# Fitting a minibinder to a T9SS sorting domain

A tryptophan sits among the strands of this site, with a phenylalanine, tyrosines and several positively charged side chains for company. The target is the T9SS type B sorting domain-containing protein of Aureivirga marina, and the binder is an 88-residue minibinder. All structures and binding effects here are computed, not measured.

Target sequence: GGGCENPVLAFGVIDFPKYFTPNNDGIHDVWKIQGLESGDYESIEIYIFDRYGKVITKLDPQTGWNGLSLRGNPLPSTDYWFTLDIVKKVGRLDDGSAVNRRFTRKGHFSLIRR

Starting binder: SYKLKLYILKKMADKVFENGKIDMSKFRKLFDKLKEIKDKDLLKEIRFYIFKKFLYLLENLEDGSDEFNKFRSNSKKMMDLQLELENQ

This is the structural model for those sequences.
């Protein structure tokens, strides 16, 4: 199975898998942040970086990352960084403008090819 | 020399992230120089330096400010520009 880090705070339970195995066996084939589908979010932005800080891709939170470069080439079995930046609408002021709260995380995970 | 080139690039990066913001005009100038770097070790080192500056700024943003909205827009532009290079 995969490893988890669970920040149990203002946005409910969001899970950051510690690894994935993109070998097309139907098990942990993508790296996907769990728990984002249940929120009322103004925006969700996720970026993946290699261990040297090179931006690899922007993620769709619904599909996750399959371990390929933007050109479709398999990337090596090593550690990667992610950033998560979400904004949740939590209310409105009297003039109708939104009241937002921001949640950010950075972390890392392993791509393991077997 | 390698050390002098790295020093100059780091100074340019410092100006990009000065005052708790991302200055996109200065970032575009830095980025044009990054595209010309052939030394893979130099490129890796300056990319990591920029990355650390970005992460520090990301962690220190305050909700509800005009800087919050500007940072988000410029952060996206910065990332999208870097992704253009990867897509080449």
């Amino acid at each position: 199975g995969g490893g988890c880090e669970n920040p149990v705070l203002a946005f409910g339970v969001i899970d950051f898998p510690k690894y994935f195995t993109p070998n097309n066996d139907g098990i942990h084939d993508v790296w996907k942040i769990q728990g984002l589908e249940s929120g009322d979010y103004e925006s969700i932005e996720i970026y993946i970086f290699d261990r040297y800080g090179k931006v690899i891709t922007k993620l769709d939170p619904q599909t996750g990352w399959n371990g390929l470069s933007l050109r479709g080439n398999p990337l090596p079995s090593t550690d990667y960084w992610f950033t998560l930046d979400i904004v949740k609408k939590v209310g409105r002021l009297d003039d109708g403008s939104a009241v937002n709260r921001r949640f950010t995380r950075k972390g890392h995970f392993s791509l393991i090819r077997r | 020399s390698y050390k002098l080139k790295l020093y100059i690039l780091k100074k340019m990066a410092d100006k990009v992230f000065e005052n708790g913001k991302i200055d996109m005009s200065k970032f575009r100038k830095l980025f044009d120089k990054l595209k010309e770097i052939k030394d893979k070790d130099l490129l890796k080192e300056i990319r990591f330096y920029i990355f650390k500056k970005f992460l520090y700024l990301l962690e220190n943003l305050e909700d509800g400010s005009d800087e919050f909205n500007k940072f988000r827009s410029n952060s996206k532009k910065m990332m999208d520009l870097q992704l253009e290079l990867e897509n080449q």

The binder meets the target through helix 3, helix 4 and the loop between them. Each step mutates the binder and is compared with the working design, the best one so far.

## Helix 4 and the connecting loop

Would you expect p.Asp63Asn with p.Leu83Tyr to destabilise the complex? Yes, it is predicted to be far less stable. Asp63 in the loop only grazes the target's Arg101 and Arg102, while Leu83 on helix 4 rests against its Tyr47, Val55 and Thr57. The variant has no reliable pose. Tyrosine may crowd that patch, though either mutation could be responsible.

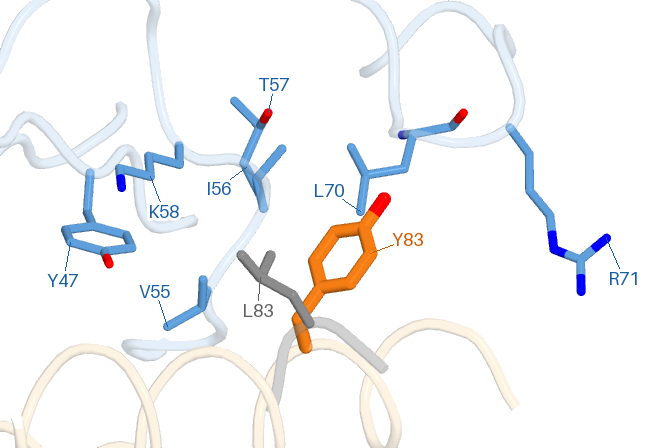
The p.Leu83Tyr variant laid onto the earlier pose near target Tyr47, Val55 and Thr57, with the old side chain gray, the new one orange and target residues blue. These views use one predicted model apiece and draw its polar contacts as dashes; the description keeps to bonds found in a majority of the models.

Is p.Tyr7Phe with p.Gln82Ile predicted to improve on the working design? No, it is a large step backward. Tyr7 on helix 1 has no lasting target contact, and Gln82 on helix 4 leans on the target's Val55. Both mutations remove polar groups, and the model can no longer place the binder with confidence. The contacts do not explain why.

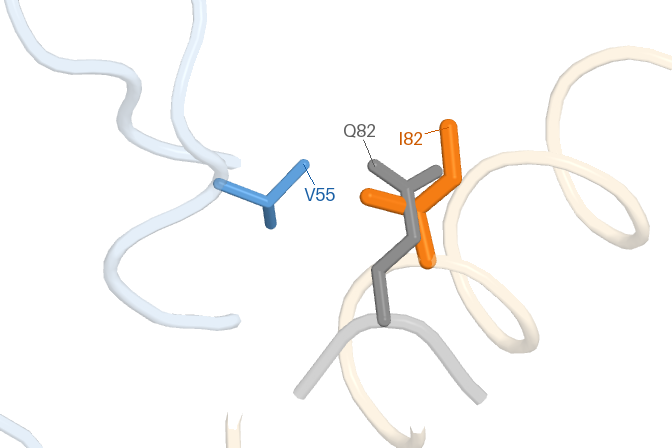
The p.Gln82Ile mutation beside target Val55.

Does p.Leu58Trp strengthen binding? Yes, predicted binding is stronger. The loop's leucine touches the target's Thr83 and Thr104; tryptophan keeps both and extends to Asp85 and Lys106. Its broad ring probably covers more of the strand surface, including the hydrocarbon part of the lysine. Trp58 joins the working design.

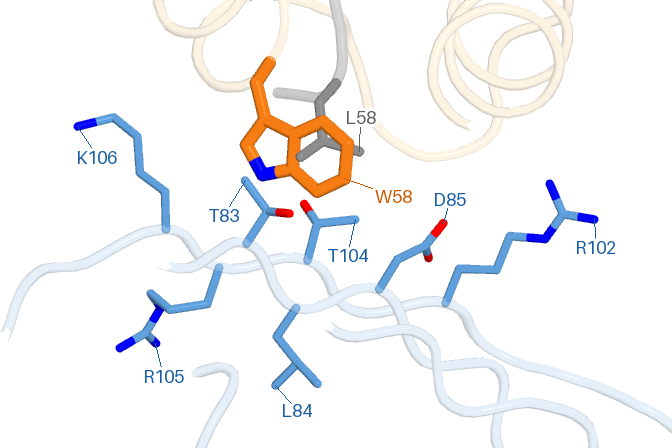
The p.Leu58Trp mutation among target Thr83, Asp85, Thr104 and Lys106.

Would you expect p.Met79Leu with p.Glu86Trp to destabilise the complex? No, it is likely much more stable, and both helix 4 mutations are kept. Leu79 rests on the target's Tyr47 and Phe49, as methionine does. Trp86 stays against the target's Lys54 but gives up glutamate's salt bridge to it and a backbone hydrogen bond to Arg71.

Nearby, binder Leu83 gains target Ile56 and loses Lys58, binder Asn87 gains target Leu70, and binder Gln82 slips off target Val55. Better nonpolar packing may outweigh the lost polar bonds, but neither mutation can take the credit alone.

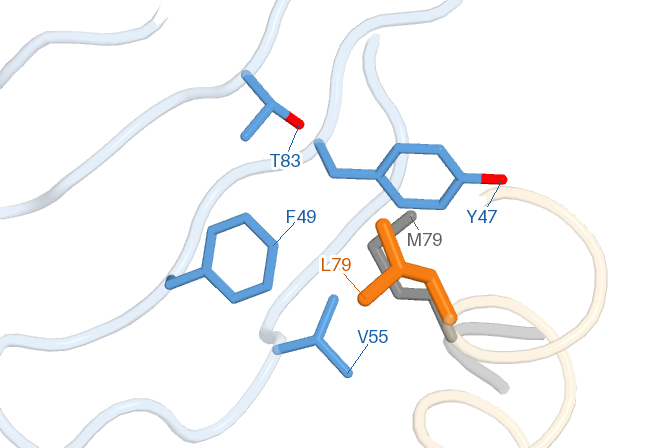
The p.Met79Leu mutation near target Tyr47, Phe49 and Val55.

## The tip of helix 4

Is p.Trp86Arg with p.Asn87Gly a predicted improvement? No, it fares far worse. Arg86 gains a backbone hydrogen bond to the target's Arg71 but puts a positive charge beside its Lys54. Gly87 loses asparagine's hydrogen bond to the backbone of target Val55 and hardly reaches Leu70. Charge repulsion and a looser helix end are both plausible causes.

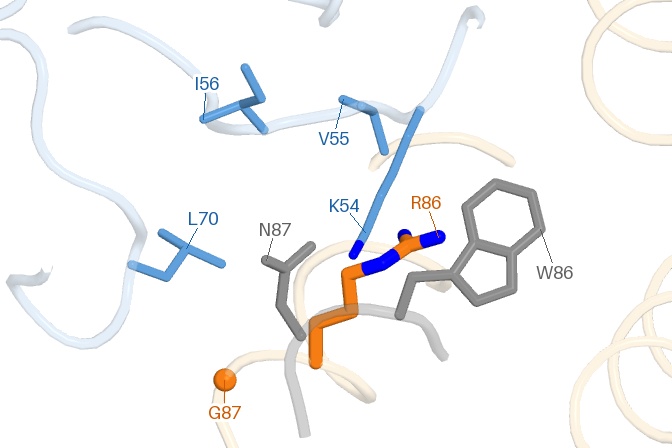
The p.Trp86Arg and p.Asn87Gly mutations near target Lys54, Val55 and Leu70.

Does p.Asn69Gln with p.Asn87Ile strengthen binding? No, predicted binding weakens. Earlier in helix 4, Gln69 hydrogen-bonds to and lies against the target's Arg102, which Asn69 only brushes. Ile87, however, keeps neither the bond to target Val55 nor the contact with Leu70, and binder Trp58 loses a hydrogen bond to the backbone of target Arg105. These losses seem to outweigh the gain.

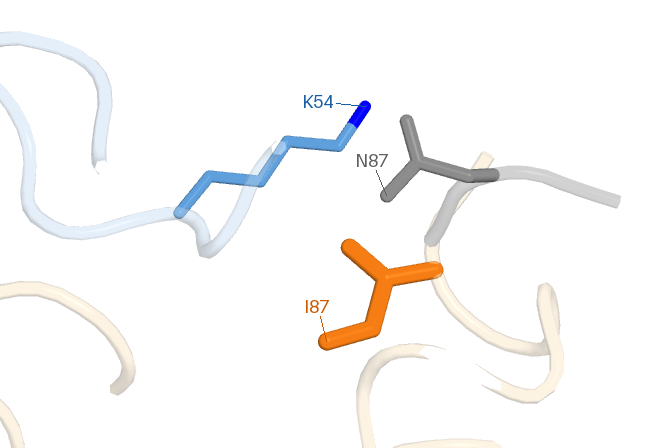
The p.Asn87Ile mutation near target Lys54, with the old binder laid onto the new pose.

## The loop and its flanking helices

Would you expect p.Leu61Pro with p.Phe68Gln to destabilise the complex? No, it is likely stabilised, and both mutations are carried forward. The loop's slight touch on target Thr104 disappears with Pro61. On helix 4, Phe68 by now has no steady partner, and Gln68 merely skims target Arg102. These contacts do not explain the gain, though proline might stiffen the loop.

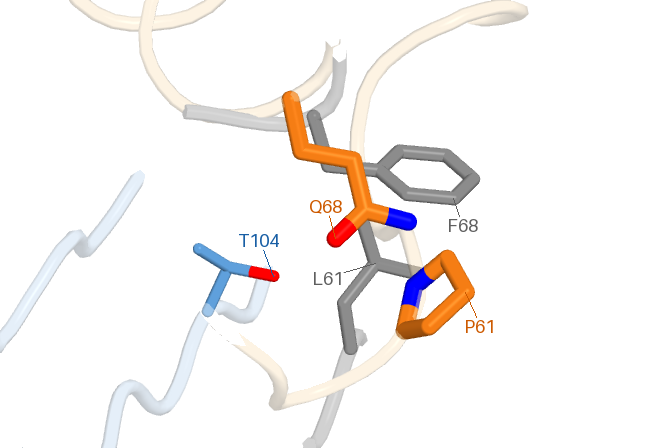
The p.Leu61Pro and p.Phe68Gln mutations, shown with target Thr104.

Is p.Asp63Glu predicted to improve on the working design? No, the two are roughly equal, so Asp63 stays. Aspartate makes no lasting contact here, whereas the longer glutamate forms a salt bridge with the target's Arg101 and a hydrogen bond to the backbone of Arg102. Meanwhile, binder Asn87 loses its bond to target Val55, which may offset these gains.

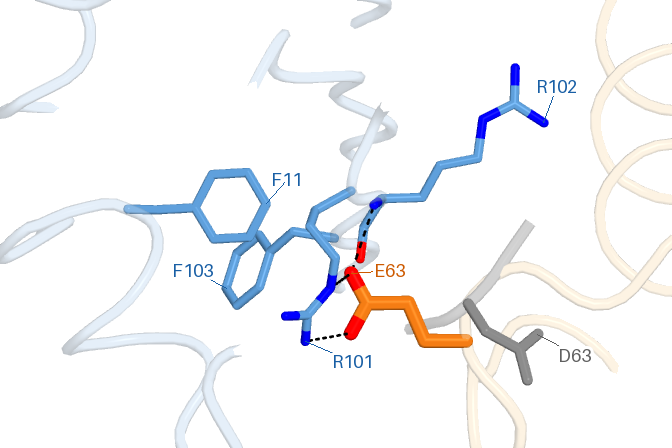
The p.Asp63Glu mutation beside target Arg101 and Arg102.

Does p.Phe54Leu with p.Asp80Glu strengthen binding? No, predicted binding is much weaker. On helix 3, Leu54 loses phenylalanine's contact with the target's Thr83. On helix 4, Glu80 keeps aspartate's hydrogen bond to target Tyr47 and adds a salt bridge to Lys58, while binder Lys76 pairs with target Glu45. The new charge pairs apparently cannot replace the ring, although the mutations are not tested separately.

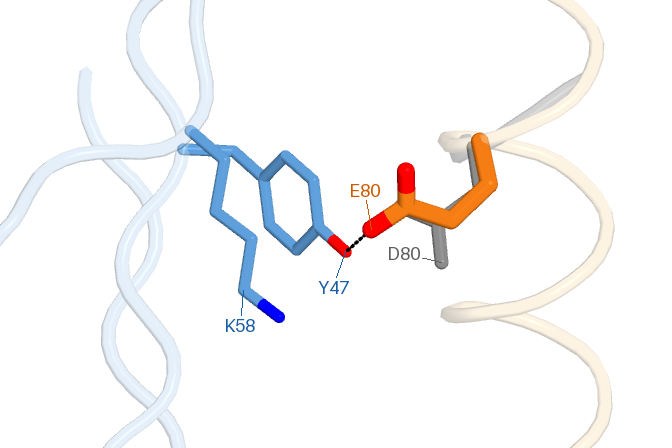
The p.Asp80Glu mutation beside target Tyr47 and Lys58.

Would you expect p.Trp58Leu with p.Trp86Glu to destabilise the complex? Yes, restoring these starting residues likely destabilises it. Leu58 retains the target's Thr83 and Thr104 but lets go of Asp85, Arg105 and Lys106. Glu86 regains its salt bridge to target Lys54, and binder Glu59 forms one with target Lys106. Again, salt bridges do not seem to repay lost aromatic surface.

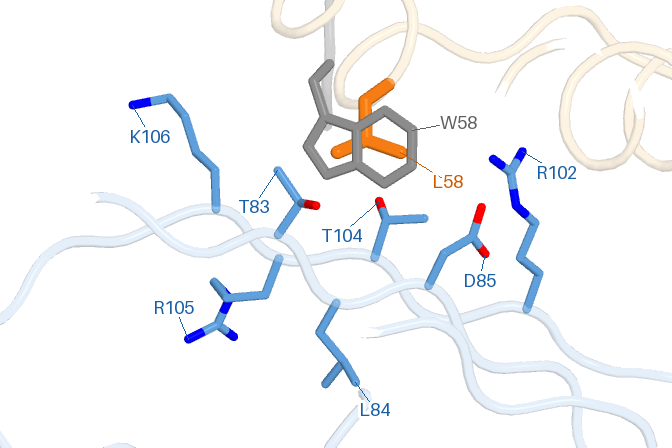
The p.Trp58Leu mutation among target Thr83, Asp85, Thr104 and Lys106.

## Along helices 3 and 4

Is p.Phe48Leu a predicted improvement? No, it comes out about level and is not kept. Both side chains lie against the target's Tyr52, which sits in a loop. This helix 3 contact evidently does not require a ring.

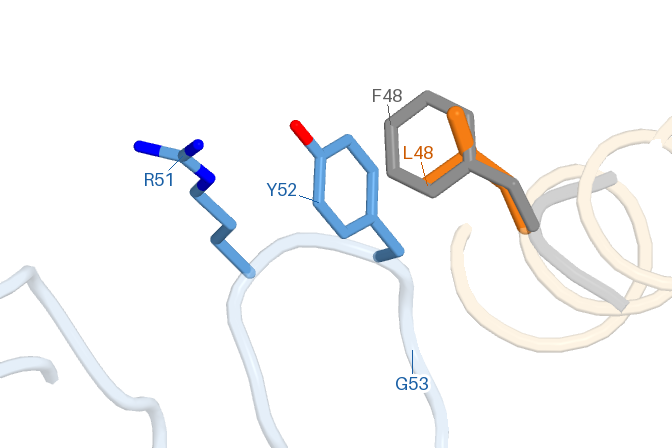
The p.Phe48Leu mutation beside target Tyr52.

Does p.Phe48Tyr with p.Leu83Ile strengthen binding? No, predicted binding stays about the same, and the working design is unchanged. Tyr48 still meets the target's Tyr52. Ile83 keeps target Val55 and Thr57 while trading Ile56 for Tyr47. Both mutations roughly preserve side-chain size, which may be why the pair is tolerated.

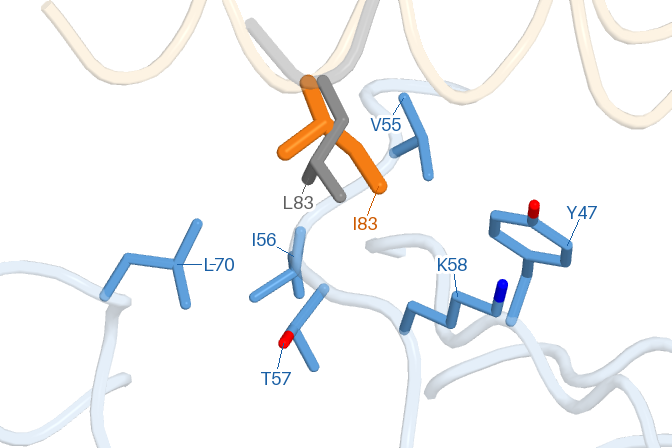
The p.Leu83Ile mutation near target Tyr47, Val55, Ile56 and Thr57.

Would you expect p.Arg72Lys to destabilise the complex? No, stability is likely much the same, and Arg72 remains. This helix 4 arginine touches the target's Asp85, Arg102 and Thr104, with its charge close to that of Arg102. Lysine loses Asp85 but also avoids the close approach of like charges, so the effects may cancel.

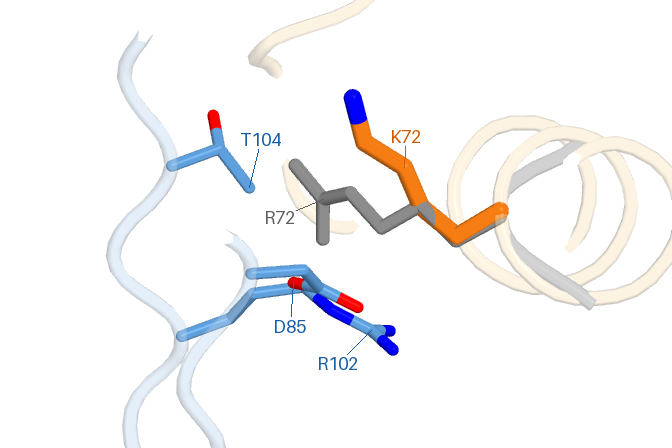
The p.Arg72Lys mutation near target Asp85, Arg102 and Thr104.

Is p.Phe48Tyr with p.Trp58Ala predicted to improve on the working design? No, it falls far behind, with no dependable pose. Phe48 touches only the target's Tyr52, whereas Trp58 spans its Thr83, Asp85, Thr104 and Lys106 and hydrogen-bonds with Arg105 and Lys106. Since Tyr48 is tolerated in an earlier pair, shrinking the tryptophan to alanine is the likelier cause.

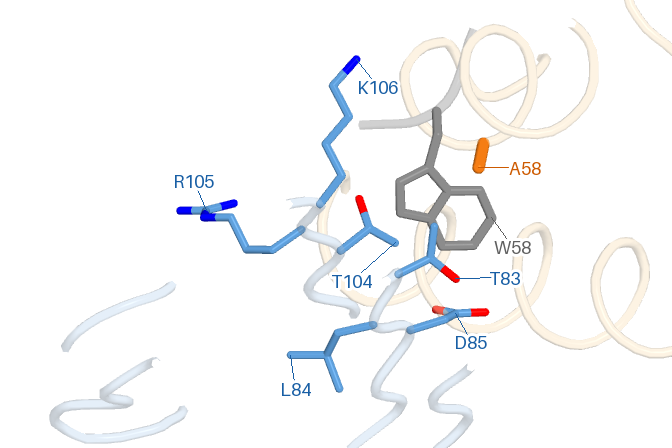
The p.Trp58Ala variant laid onto the earlier pose near target Thr83, Asp85, Thr104 and Lys106.

## The aromatic patch and the surrounding rim

Does p.Phe51Leu with p.Gln82Trp strengthen binding? No, predicted binding drops sharply. Phe51 on helix 3 nestles against the target's Phe49, Gly53 and Trp81, and leucine falls short of Trp81. Trp82 makes fuller contact with target Val55 than glutamine does. The lost aromatic contact may matter more, or the added bulk may itself be a burden.

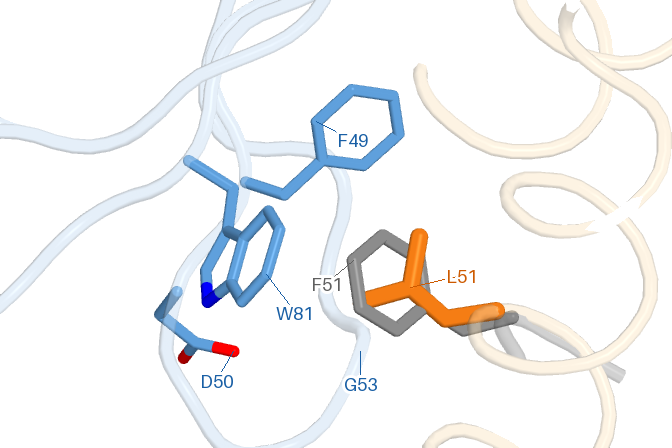
The p.Phe51Leu mutation among target Phe49, Gly53 and Trp81.

Would you expect p.Glu59Met with p.Asn87Phe to destabilise the complex? Yes, it is likely far less stable, and no trustworthy pose emerges. Glu59 in the loop only brushes the target's Thr104, Arg105 and Lys106. Asn87 fits against target Ile56 and Leu70 and bonds to the backbone of Val55. A phenyl ring cannot make that bond and may not fit, though Met59 could contribute too.

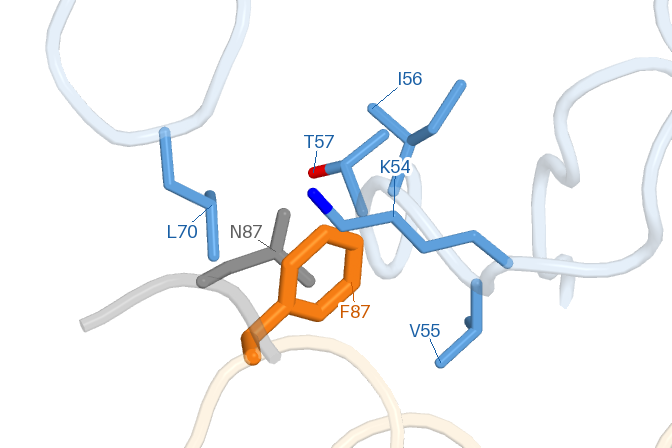
The p.Asn87Phe variant laid onto the earlier pose near target Val55, Ile56 and Leu70.

Is p.Phe51Leu with p.Tyr56Phe a predicted improvement? No, it is a step backward. Position 56 on helix 3 makes only glancing contact with the target's Lys106, with or without its hydroxyl. Leu51 again misses target Trp81. That loss recurs with a different partner mutation, suggesting that the ring at position 51 matters.

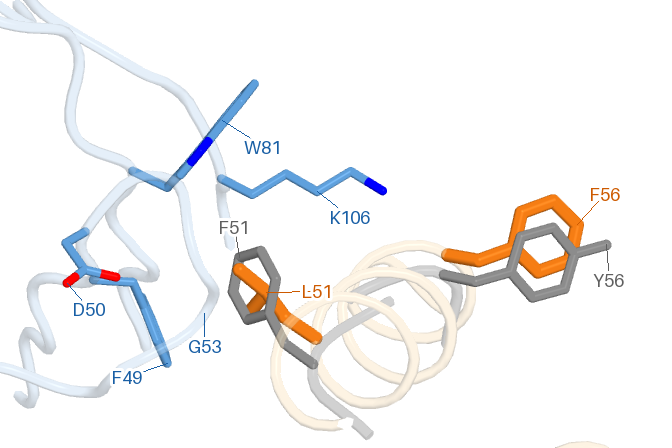
The p.Phe51Leu and p.Tyr56Phe mutations with target Phe49, Gly53, Trp81 and Lys106.

Does p.Leu79Phe strengthen binding? No, predicted binding is weaker, so Leu79 stays. Phenylalanine keeps leucine's contacts with the target's Tyr47 and Phe49 and adds Val55. The extra contact does not explain the decline; perhaps the rigid ring fits this spot less comfortably.

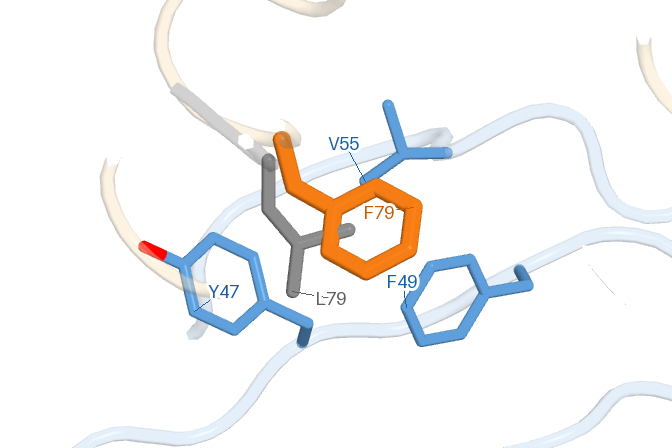
The p.Leu79Phe mutation among target Tyr47, Phe49 and Val55.

## The whole interface

The best design carries p.Leu58Trp, p.Leu61Pro, p.Phe68Gln, p.Met79Leu and p.Glu86Trp. It is predicted to bind far better than the starting binder, with a confidently modelled interface.

Final binder: SYKLKLYILKKMADKVFENGKIDMSKFRKLFDKLKEIKDKDLLKEIRFYIFKKFLYLWENPEDGSDEQNKFRSNSKKMLDLQLELWNQ

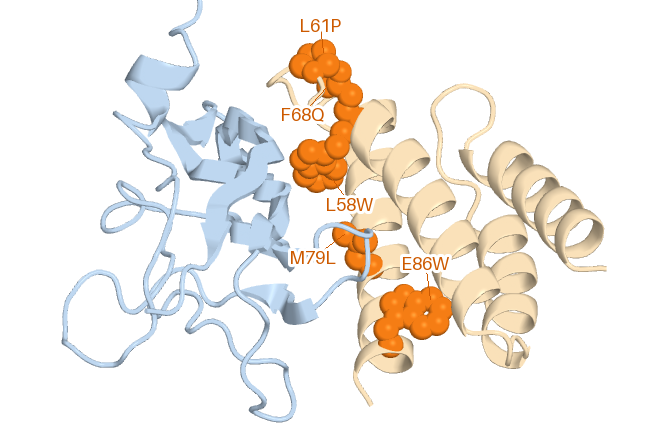
The final complex, with the target pale blue, the binder pale orange and side chains that differ from the start as orange spheres.

What does this target want from a binder? The predictions favor large aromatic side chains at particular places. The clearest is binder Trp58, spread across the target's Thr83, Asp85, Thr104 and Lys106. Paired mutations also support Phe51 against target Phe49 and Trp81 and, less directly, Phe54 on target Thr83 and Trp86 on target Lys54.

Along helix 4, they favor moderate aliphatic side chains: Leu79 against target Tyr47 and Phe49, and leucine or isoleucine at 83 against target Val55 and Thr57. Asn87 appears worth keeping for its compact fit and its hydrogen bond to the target backbone, although every replacement comes with a second mutation. Pro61 and Gln68 help as a pair, while positions 48, 63 and 72 tolerate conservative changes.

The predictions argue against shrinking the key aromatics or placing a ring at 79, and more tentatively against a ring at 83 or 87 or a positive charge facing target Lys54. They also discourage trading packing for salt bridges, since no step that adds one improves on the working design.